# Mutating a nanobody against a Xanthomonadaceae SPOR domain

The surface of this target posed a mixed chemical problem. Its helices, strands and loops placed long, flexible arginine and glutamine side chains beside aromatic rings and small residues that leave the backbone accessible. A binder had to cover nonpolar atoms without depriving the neighboring polar groups of partners.

The target was a SPOR domain-containing protein from Xanthomonadaceae, possibly represented by a single domain: MGILLQVASFASRENANRALSQLASAGIVGASVSDIVSGGRTLWRLRVAAEDHGRATELASRIAGLGFGRPQIVKD

The starting binder was a 125-residue nanobody (VHH): EVQLQASGGGFVQPGGSLRLSCAASGYTLSNYNVGWFRQAPGKEREFVSAIRNGRSDTTYYADSVKGRFTISRDNSKNTVYLQMNSLRAEDTATYYCAPIWKLNPENLLDSVDYWGQGTQVTVSS

The two are predicted to dock like this:
Amino acid sequence: MGILLQVASFASRENANRALSQLASAGIVGASVSDIVSGGRTLWRLRVAAEDHGRATELASRIAGLGFGRPQIVKD
Amino acid sequence: EVQLQASGGGFVQPGGSLRLSCAASGYTLSNYNVGWFRQAPGKEREFVSAIRNGRSDTTYYADSVKGRFTISRDNSKNTVYLQMNSLRAEDTATYYCAPIWKLNPENLLDSVDYWGQGTQVTVSS
């Protein structure tokens, strides 16, 4: 069963894509941007899939080390 | 509507205190780094303080406010606070809170995703 880490949520798709590119450049695979409507606006959610909790913990530490805040585990 | 709103500003004498609040709808603030910024008339917006997302109490302050301002988070109220003590005339500004998607100390303004309305703080006798 997979674990989903949310790195950030953006009002700007351009900023979400810039952040996604930075994760990819750092060798972080499995990142994606998906939209959701919240409060009448589209939000762009940057998320990374992890295989299990151990991998999620490792990925969260790596992402935090790049200057992003520590990702939170989310459920869909 | 997704919006970060700063509130709690007002008039205060030098040496006084104010507490600003940053509230959001559509955002779970504990999932984001949140920053306080300020802009005085005729000046560029500048960084004041930030708090890292998650359970850590990792906080950051501009040198001009260290020891006087304290940023904090109350996740049960989805709110970030800026406690401002020992206020000085040079702290007079409109104060903004904003989500910061990457903590880059030299370019924090470049990592602001979205600006909301600010709250005016005026320090004068």

All structures and binding changes described here came from computational prediction, and none was measured. Residues are numbered sequentially along each chain, without an antibody numbering scheme. Every mutation was in the nanobody, and each variant was compared with the template, the best design up to that point. The first template was the starting sequence, which could not be placed reliably on the target, so its residues had no assignable contacts.

## Trp101Gln

The large indole of Trp101 in CDR3 was exchanged for a polar amide. This was predicted to impair binding, and the template was kept. The variant had no reliable placement either, so the loss could not be traced to a contact.

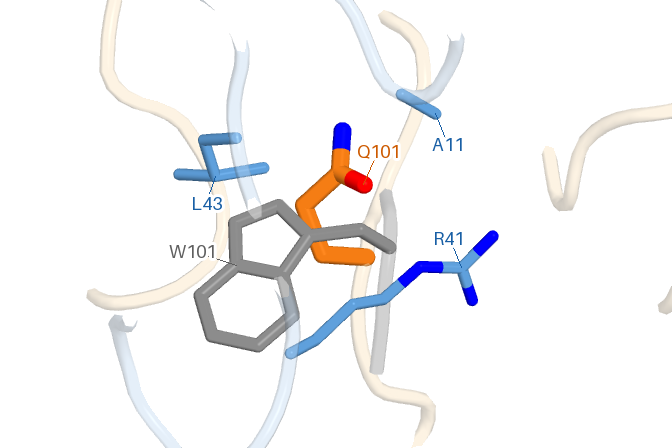
Trp101Gln near target Ala11, Arg41 and Leu43, with the old side chain gray, the new one orange and target residues blue. Each close-up shows one of several predicted models, with close polar atoms joined by dashes; some don't hold up in repeat predictions, and the text doesn't count them.

## Tyr32Glu + Leu103Arg

Opposite charges replaced Tyr32 in CDR1 and Leu103 in CDR3. The calculation disfavored the pair, which was dropped. The binding mode remained uncertain, and neither mutation could be blamed individually.

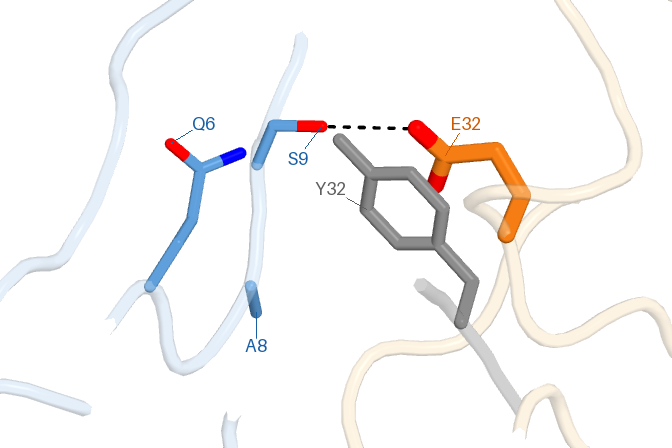
Tyr32Glu with target Gln6, Ala8 and Ser9.

## Val112Phe

Val112 in CDR3 was enlarged to an aromatic residue. Predicted affinity fell, and valine stayed. The added nonpolar bulk brought no well-defined interface.

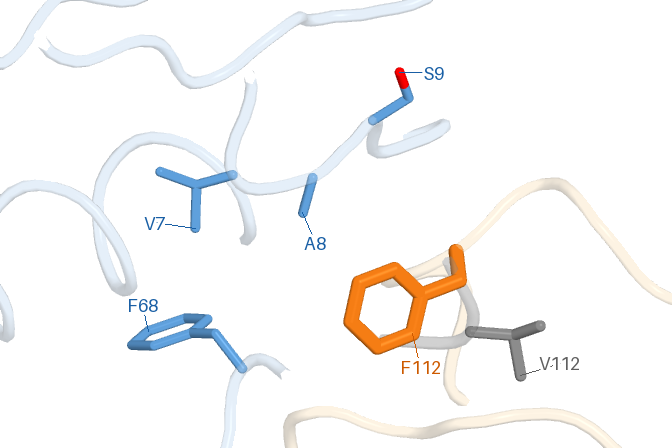
Val112Phe with target Val7, Ala8, Ser9 and Phe68.

## Asp113Tyr

The short carboxylate of Asp113 in CDR3 gave way to a bulky, neutral phenol. The mutation was predicted to be damaging and was discarded, with no dependable contacts to explain why.

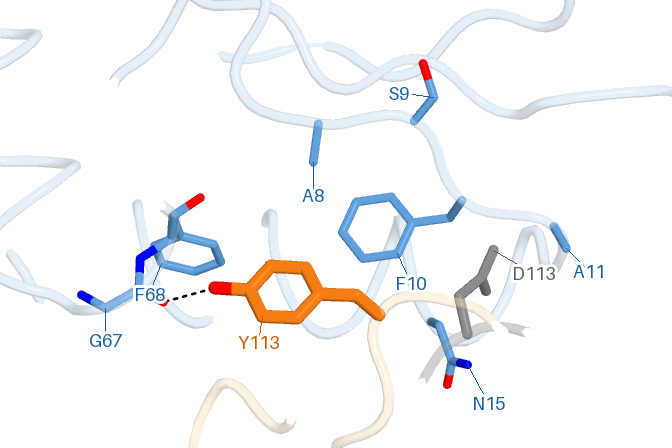
Asp113Tyr with target Ser9, Phe10, Ala11 and Asn15.

## Arg52Asn + Asp113Tyr

The same tyrosine was combined with removal of the positive charge at Arg52 in CDR2. This variant was also disfavored by the calculation and set aside. Its placement was unresolved, as was the separate effect of Arg52Asn.

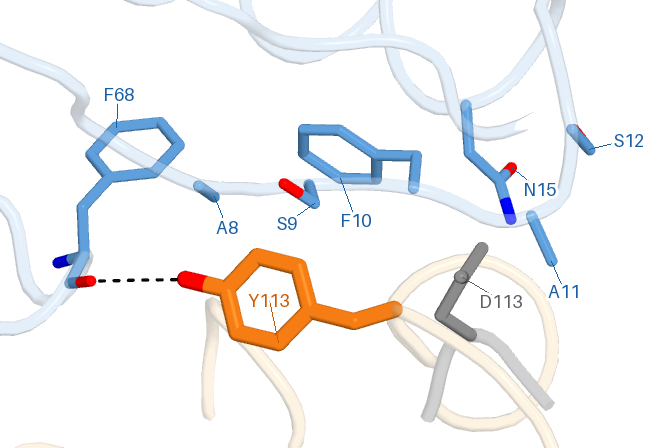
Asp113Tyr in the double variant, with target Phe10, Ala11, Ser12 and Asn15.

## Ser30Leu

Ser30 in CDR1 became a larger, hydrophobic leucine. The change was predicted to be tolerated, but it neither offered a gain nor settled the binding mode. Serine was retained.

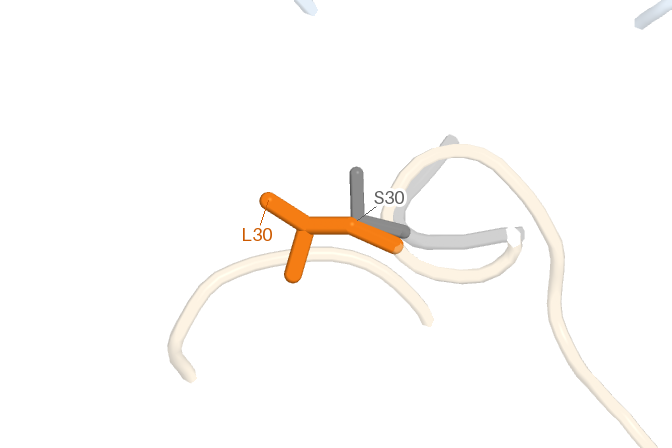
Ser30Leu, with no target residue near enough to be drawn.

## Asp113His

An imidazole took the place of the Asp113 carboxylate. Predicted affinity dropped, and the template stood. The complex was still too uncertain to supply a structural reason.

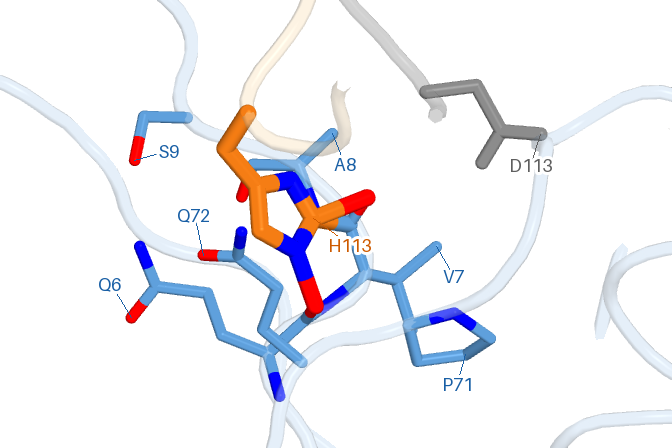
Asp113His with target Gln6, Ala8, Ser9 and Gln72.

## Asn31Arg

Asn31 in CDR1 was replaced by a long, positively charged side chain. This was predicted to impair binding and was not adopted. Repulsion from the target's arginines was conceivable, but no reliable geometry supported it.

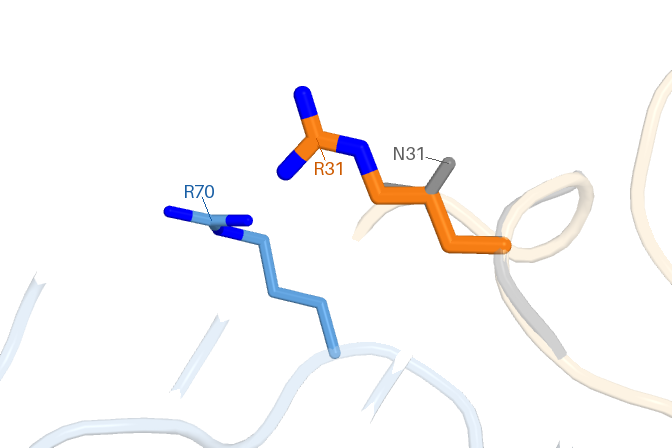
Asn31Arg with target Arg70.

## Asn31Val

The same asparagine was changed to a compact, nonpolar valine. Predicted affinity was essentially level, and the nanobody still lacked a clear position on the target. The starting sequence remained the template.

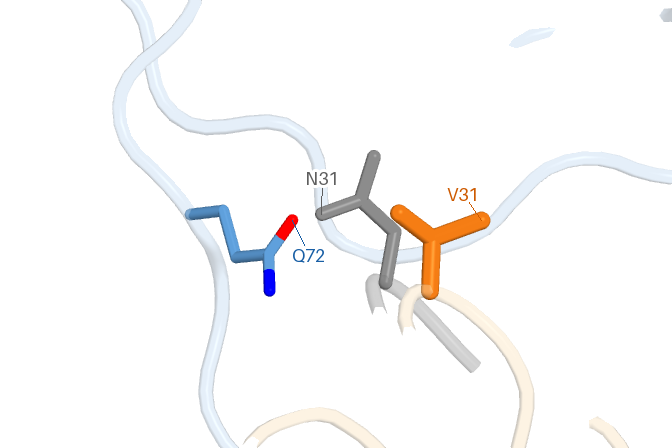
Asn31Val with target Gln72.

## Leu103Phe

Leu103 in CDR3 was converted from an aliphatic to an aromatic residue. The modelled interface improved, and this variant became the template.

The nanobody now had a defined binding mode. Phe103 lay against the target's loop residue Gly67, and their backbones formed a hydrogen bond. Glycine leaves its main chain exposed, which may suit a flat ring. Leucine could in principle make the same backbone bond, so phenylalanine probably helped by covering the loop better or by steadying CDR3.

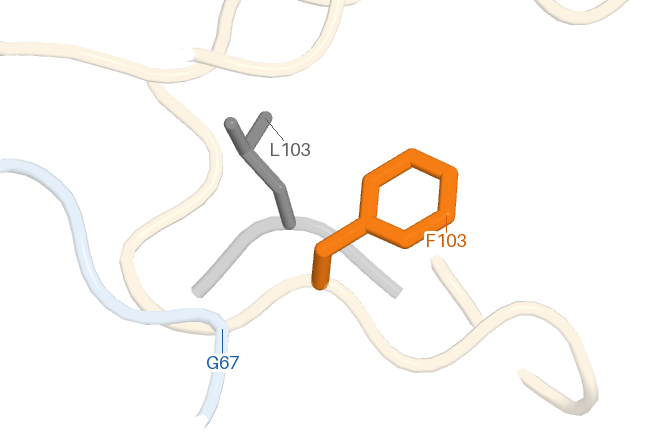
Leu103Phe with target Gly67.

## Asn31Asp + Lys102Ala

Asn31, which rested against target Gln72, became aspartate. Lys102 in CDR3, which hydrogen-bonded to target Gln22 and lay along Gly67 and Phe68, was shortened to alanine. Predicted affinity fell sharply, and the pair was rejected.

The defined binding mode disappeared. Alanine would have covered much less of the target loop than lysine, but the new charge at position 31 could also have contributed.

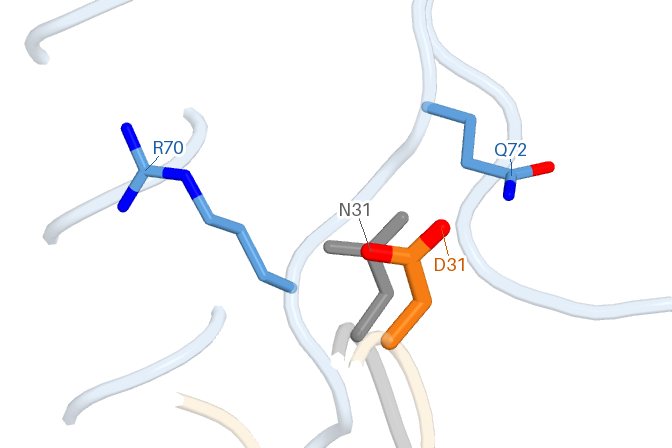
Asn31Asp with target Arg70 and Gln72.

## Asp113Asn

Asp113 was changed to its neutral amide. In the template it sat against target Phe10 and Ala11, and hydrogen-bonded to Asn15 and to the backbone of Ala11 and Ser12. The mutation was predicted to be damaging, so aspartate stayed.

The variant could no longer be placed with confidence. A carboxylate accepts hydrogen bonds through both oxygens and suits a cluster of backbone NH groups. Asparagine kept the shape but lost the charge and turned an acceptor into a donor, probably spoiling that match.

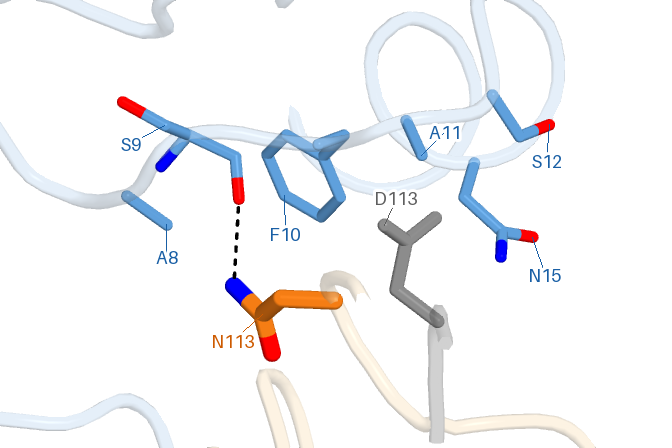
Asp113Asn with target Phe10, Ala11, Ser12 and Asn15.

## Asp113Gln

Glutamine put a longer amide where Asp113 met the target's Phe10–Ser12 segment and Asn15. The calculation strongly disfavored it, and the template was unchanged.

Again no reliable complex formed. The extra methylene may have compounded the loss of charge by pushing the polar group past its partners.

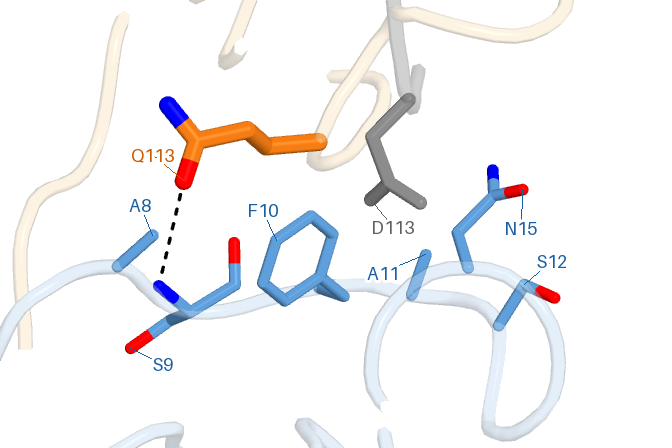
Asp113Gln with target Phe10, Ala11, Ser12 and Asn15.

## Asn31Ser

Asn31, in contact with target Gln72, was trimmed to serine. This was predicted to be tolerated without a clear advantage, and asparagine was kept.

Ser31 still touched Gln72, now with a hydrogen bond, and its backbone bonded to that of target Arg70. These additions brought no evident gain, perhaps because exposed polar groups are satisfied about equally well by water.

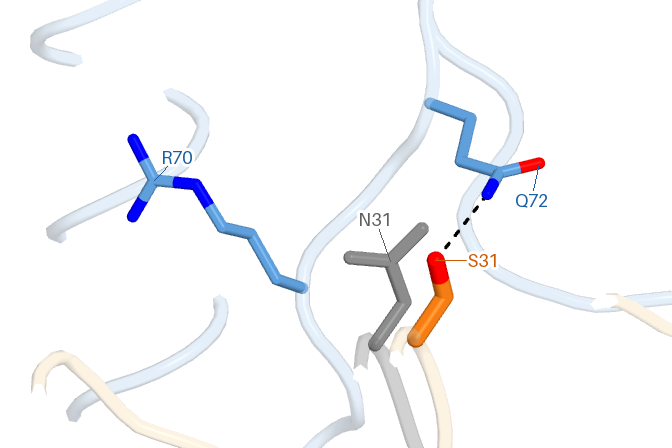
Asn31Ser with target Arg70 and Gln72.

## Asn53Ser + Ser111Phe

Asn53 in CDR2, which only grazed target Arg70, became serine. Ser111 in CDR3, which had no persistent target contact, became phenylalanine. Together they were predicted to be advantageous, and both entered the template.

Ser53 brushed target Phe68, Gly69 and Arg70, while Phe111 made glancing contact with Arg18 and Gln22 on a target helix. Such light contacts did not readily explain the gain, and neither mutation could be credited alone.

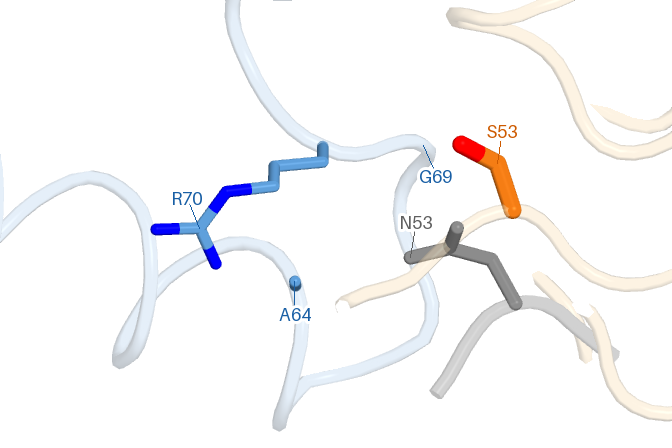
Asn53Ser with target Ala64, Gly69 and Arg70.

## Asp113Ile

A branched hydrocarbon replaced Asp113, the hydrogen-bonding partner of target Ala11, Ser12 and Asn15. The modelled interface deteriorated severely, and the variant was discarded.

No dependable binding mode survived. Despite the nearby ring of target Phe10, this spot appeared to need a compact, charged acceptor. That reading also fitted the earlier losses with tyrosine, histidine, asparagine and glutamine.

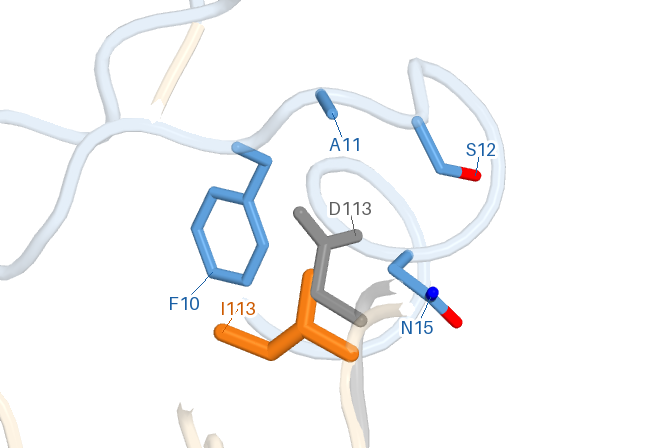
Asp113Ile with target Phe10, Ala11, Ser12 and Asn15.

## Phe111Glu

Phe111, lightly touching target Arg18 and Gln22, was replaced by glutamate. Predicted affinity fell steeply, and phenylalanine remained.

Although an acid might have paired with Arg18, the complex lost its defined geometry. The ring's sparse contacts could not account for this, especially as serine here had supported a defined complex. Another negative charge close to the binder's Asp110 and Asp113 may have disturbed CDR3.

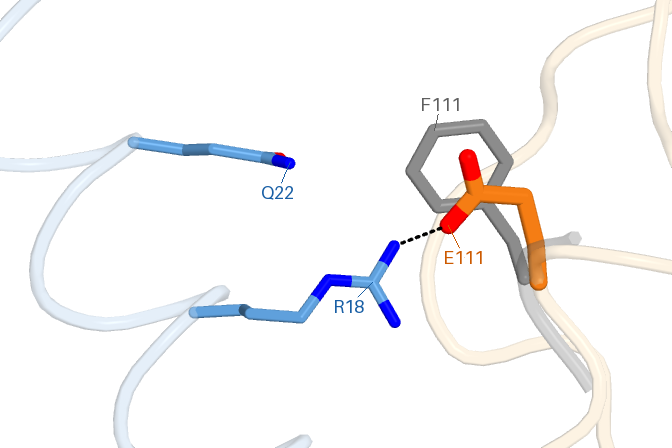
Phe111Glu with target Arg18 and Gln22.

## Lys102Phe

Lys102, hydrogen-bonded to target Gln22 and lying along Gly67 and Phe68, was exchanged for phenylalanine. The mutation was predicted to improve binding greatly, giving a new template.

Phe102 gave up the hydrogen bond but nestled against Gln22, Leu66, Gly67 and Phe68. Elsewhere, the binder's Asn31 gained contact with target Arg70, and Trp101 lost contact with Gln22. The patch around Leu66 and Phe68 is largely nonpolar, and a rigid ring probably covered it better than a flexible, charged chain.

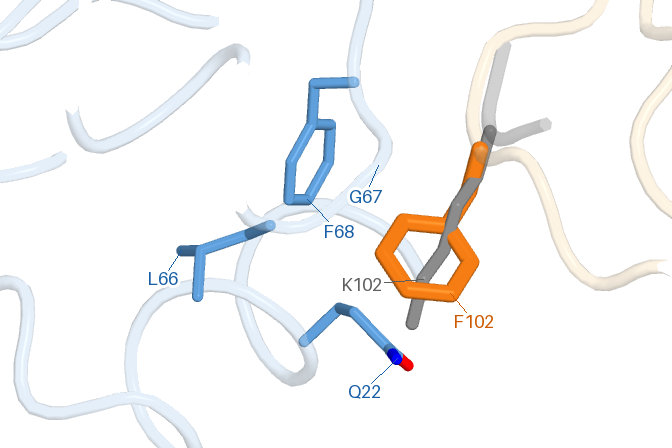
Lys102Phe with target Gln22, Leu66, Gly67 and Phe68.

## Phe102Asn + Asp110Gln

Phe102, seated against target Gln22 and the Leu66–Phe68 stretch, became asparagine. Asp110 in CDR3, which met target Arg18 through a salt bridge and a hydrogen bond from its own backbone, became glutamine. The pair was predicted to be highly damaging and was not kept.

Asn102 hydrogen-bonded to Gln22 and the Leu66 backbone and still touched Gly67, but no longer reached Phe68. Gln110 merely skimmed Arg18. The binder's Trp101 picked up target Asn15, while Asn31 lost its close contact with Arg70. The new hydrogen bonds apparently could not offset the missing ring and ion pair, though the two losses could not be separated.

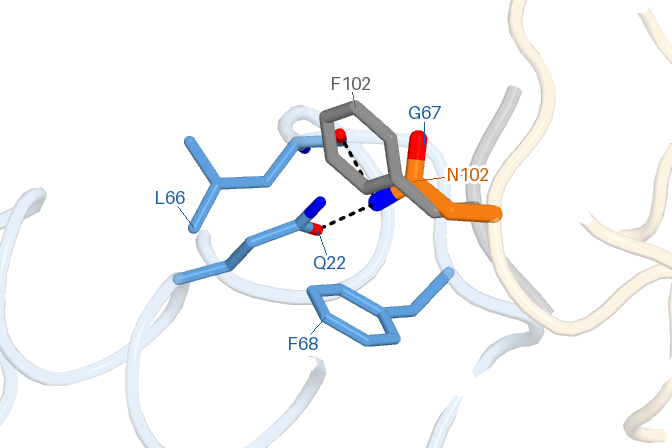
Phe102Asn with target Gln22, Leu66, Gly67 and Phe68.

## The resulting design

The best design carried Asn53Ser + Lys102Phe + Leu103Phe + Ser111Phe. Its predicted binding was far better than that of the starting nanobody, and its interface was modelled with confidence.

Final sequence: EVQLQASGGGFVQPGGSLRLSCAASGYTLSNYNVGWFRQAPGKEREFVSAIRSGRSDTTYYADSVKGRFTISRDNSKNTVYLQMNSLRAEDTATYYCAPIWFFNPENLLDFVDYWGQGTQVTVSS

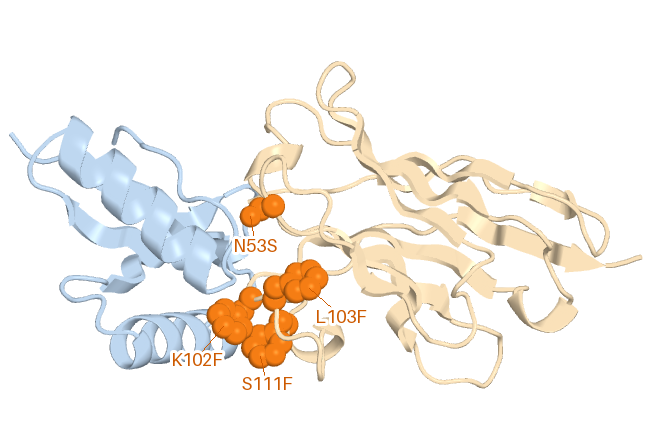
The whole final complex, with the target pale blue, the binder pale orange and side chains that differ from the start shown as orange spheres.

## What the predictions favor for this target

CDR3 carried most of the modelled interface, with adjacent aromatic residues at its center. The binder's Trp101 lay against target Phe10, Arg18, Ala19 and Phe68. Phe102 covered Gln22 and Leu66–Phe68, and Phe103 met Gly67 through close contact and a backbone hydrogen bond. The predictions favored rings at all of these positions, most strongly at 102, where phenylalanine far surpassed a hydrogen-bonding lysine.

Acidic binder residues flanked this center. Position 113 called for aspartate, facing target Asn15 and the backbone of Ala11 and Ser12, and every replacement tried was disfavored. Asp110 paired with target Arg18, although its contribution was never isolated.

At the rim, the binder's Asn31 engaged target Arg70 and Gln72, and serine served about as well in an earlier template. The binder's Asn33 and Arg52 hydrogen-bonded to the backbone of target Gly67 and Ala64, respectively, and framework Glu1 touched target Leu43. Ser53 and Phe111 were favored as a pair despite their slight contacts.

The calculations argued against replacing Asp113, even with asparagine, and against glutamate at binder position 111. With less structural support, they also disfavored glutamine at 101, arginine at 31 and phenylalanine at 112. Overall, they favored aromatic cover for the target's Gly67–Phe68 loop and a short carboxylate at its Ala11–Ser12 backbone, while extra hydrogen bonds alone brought no clear predicted gain.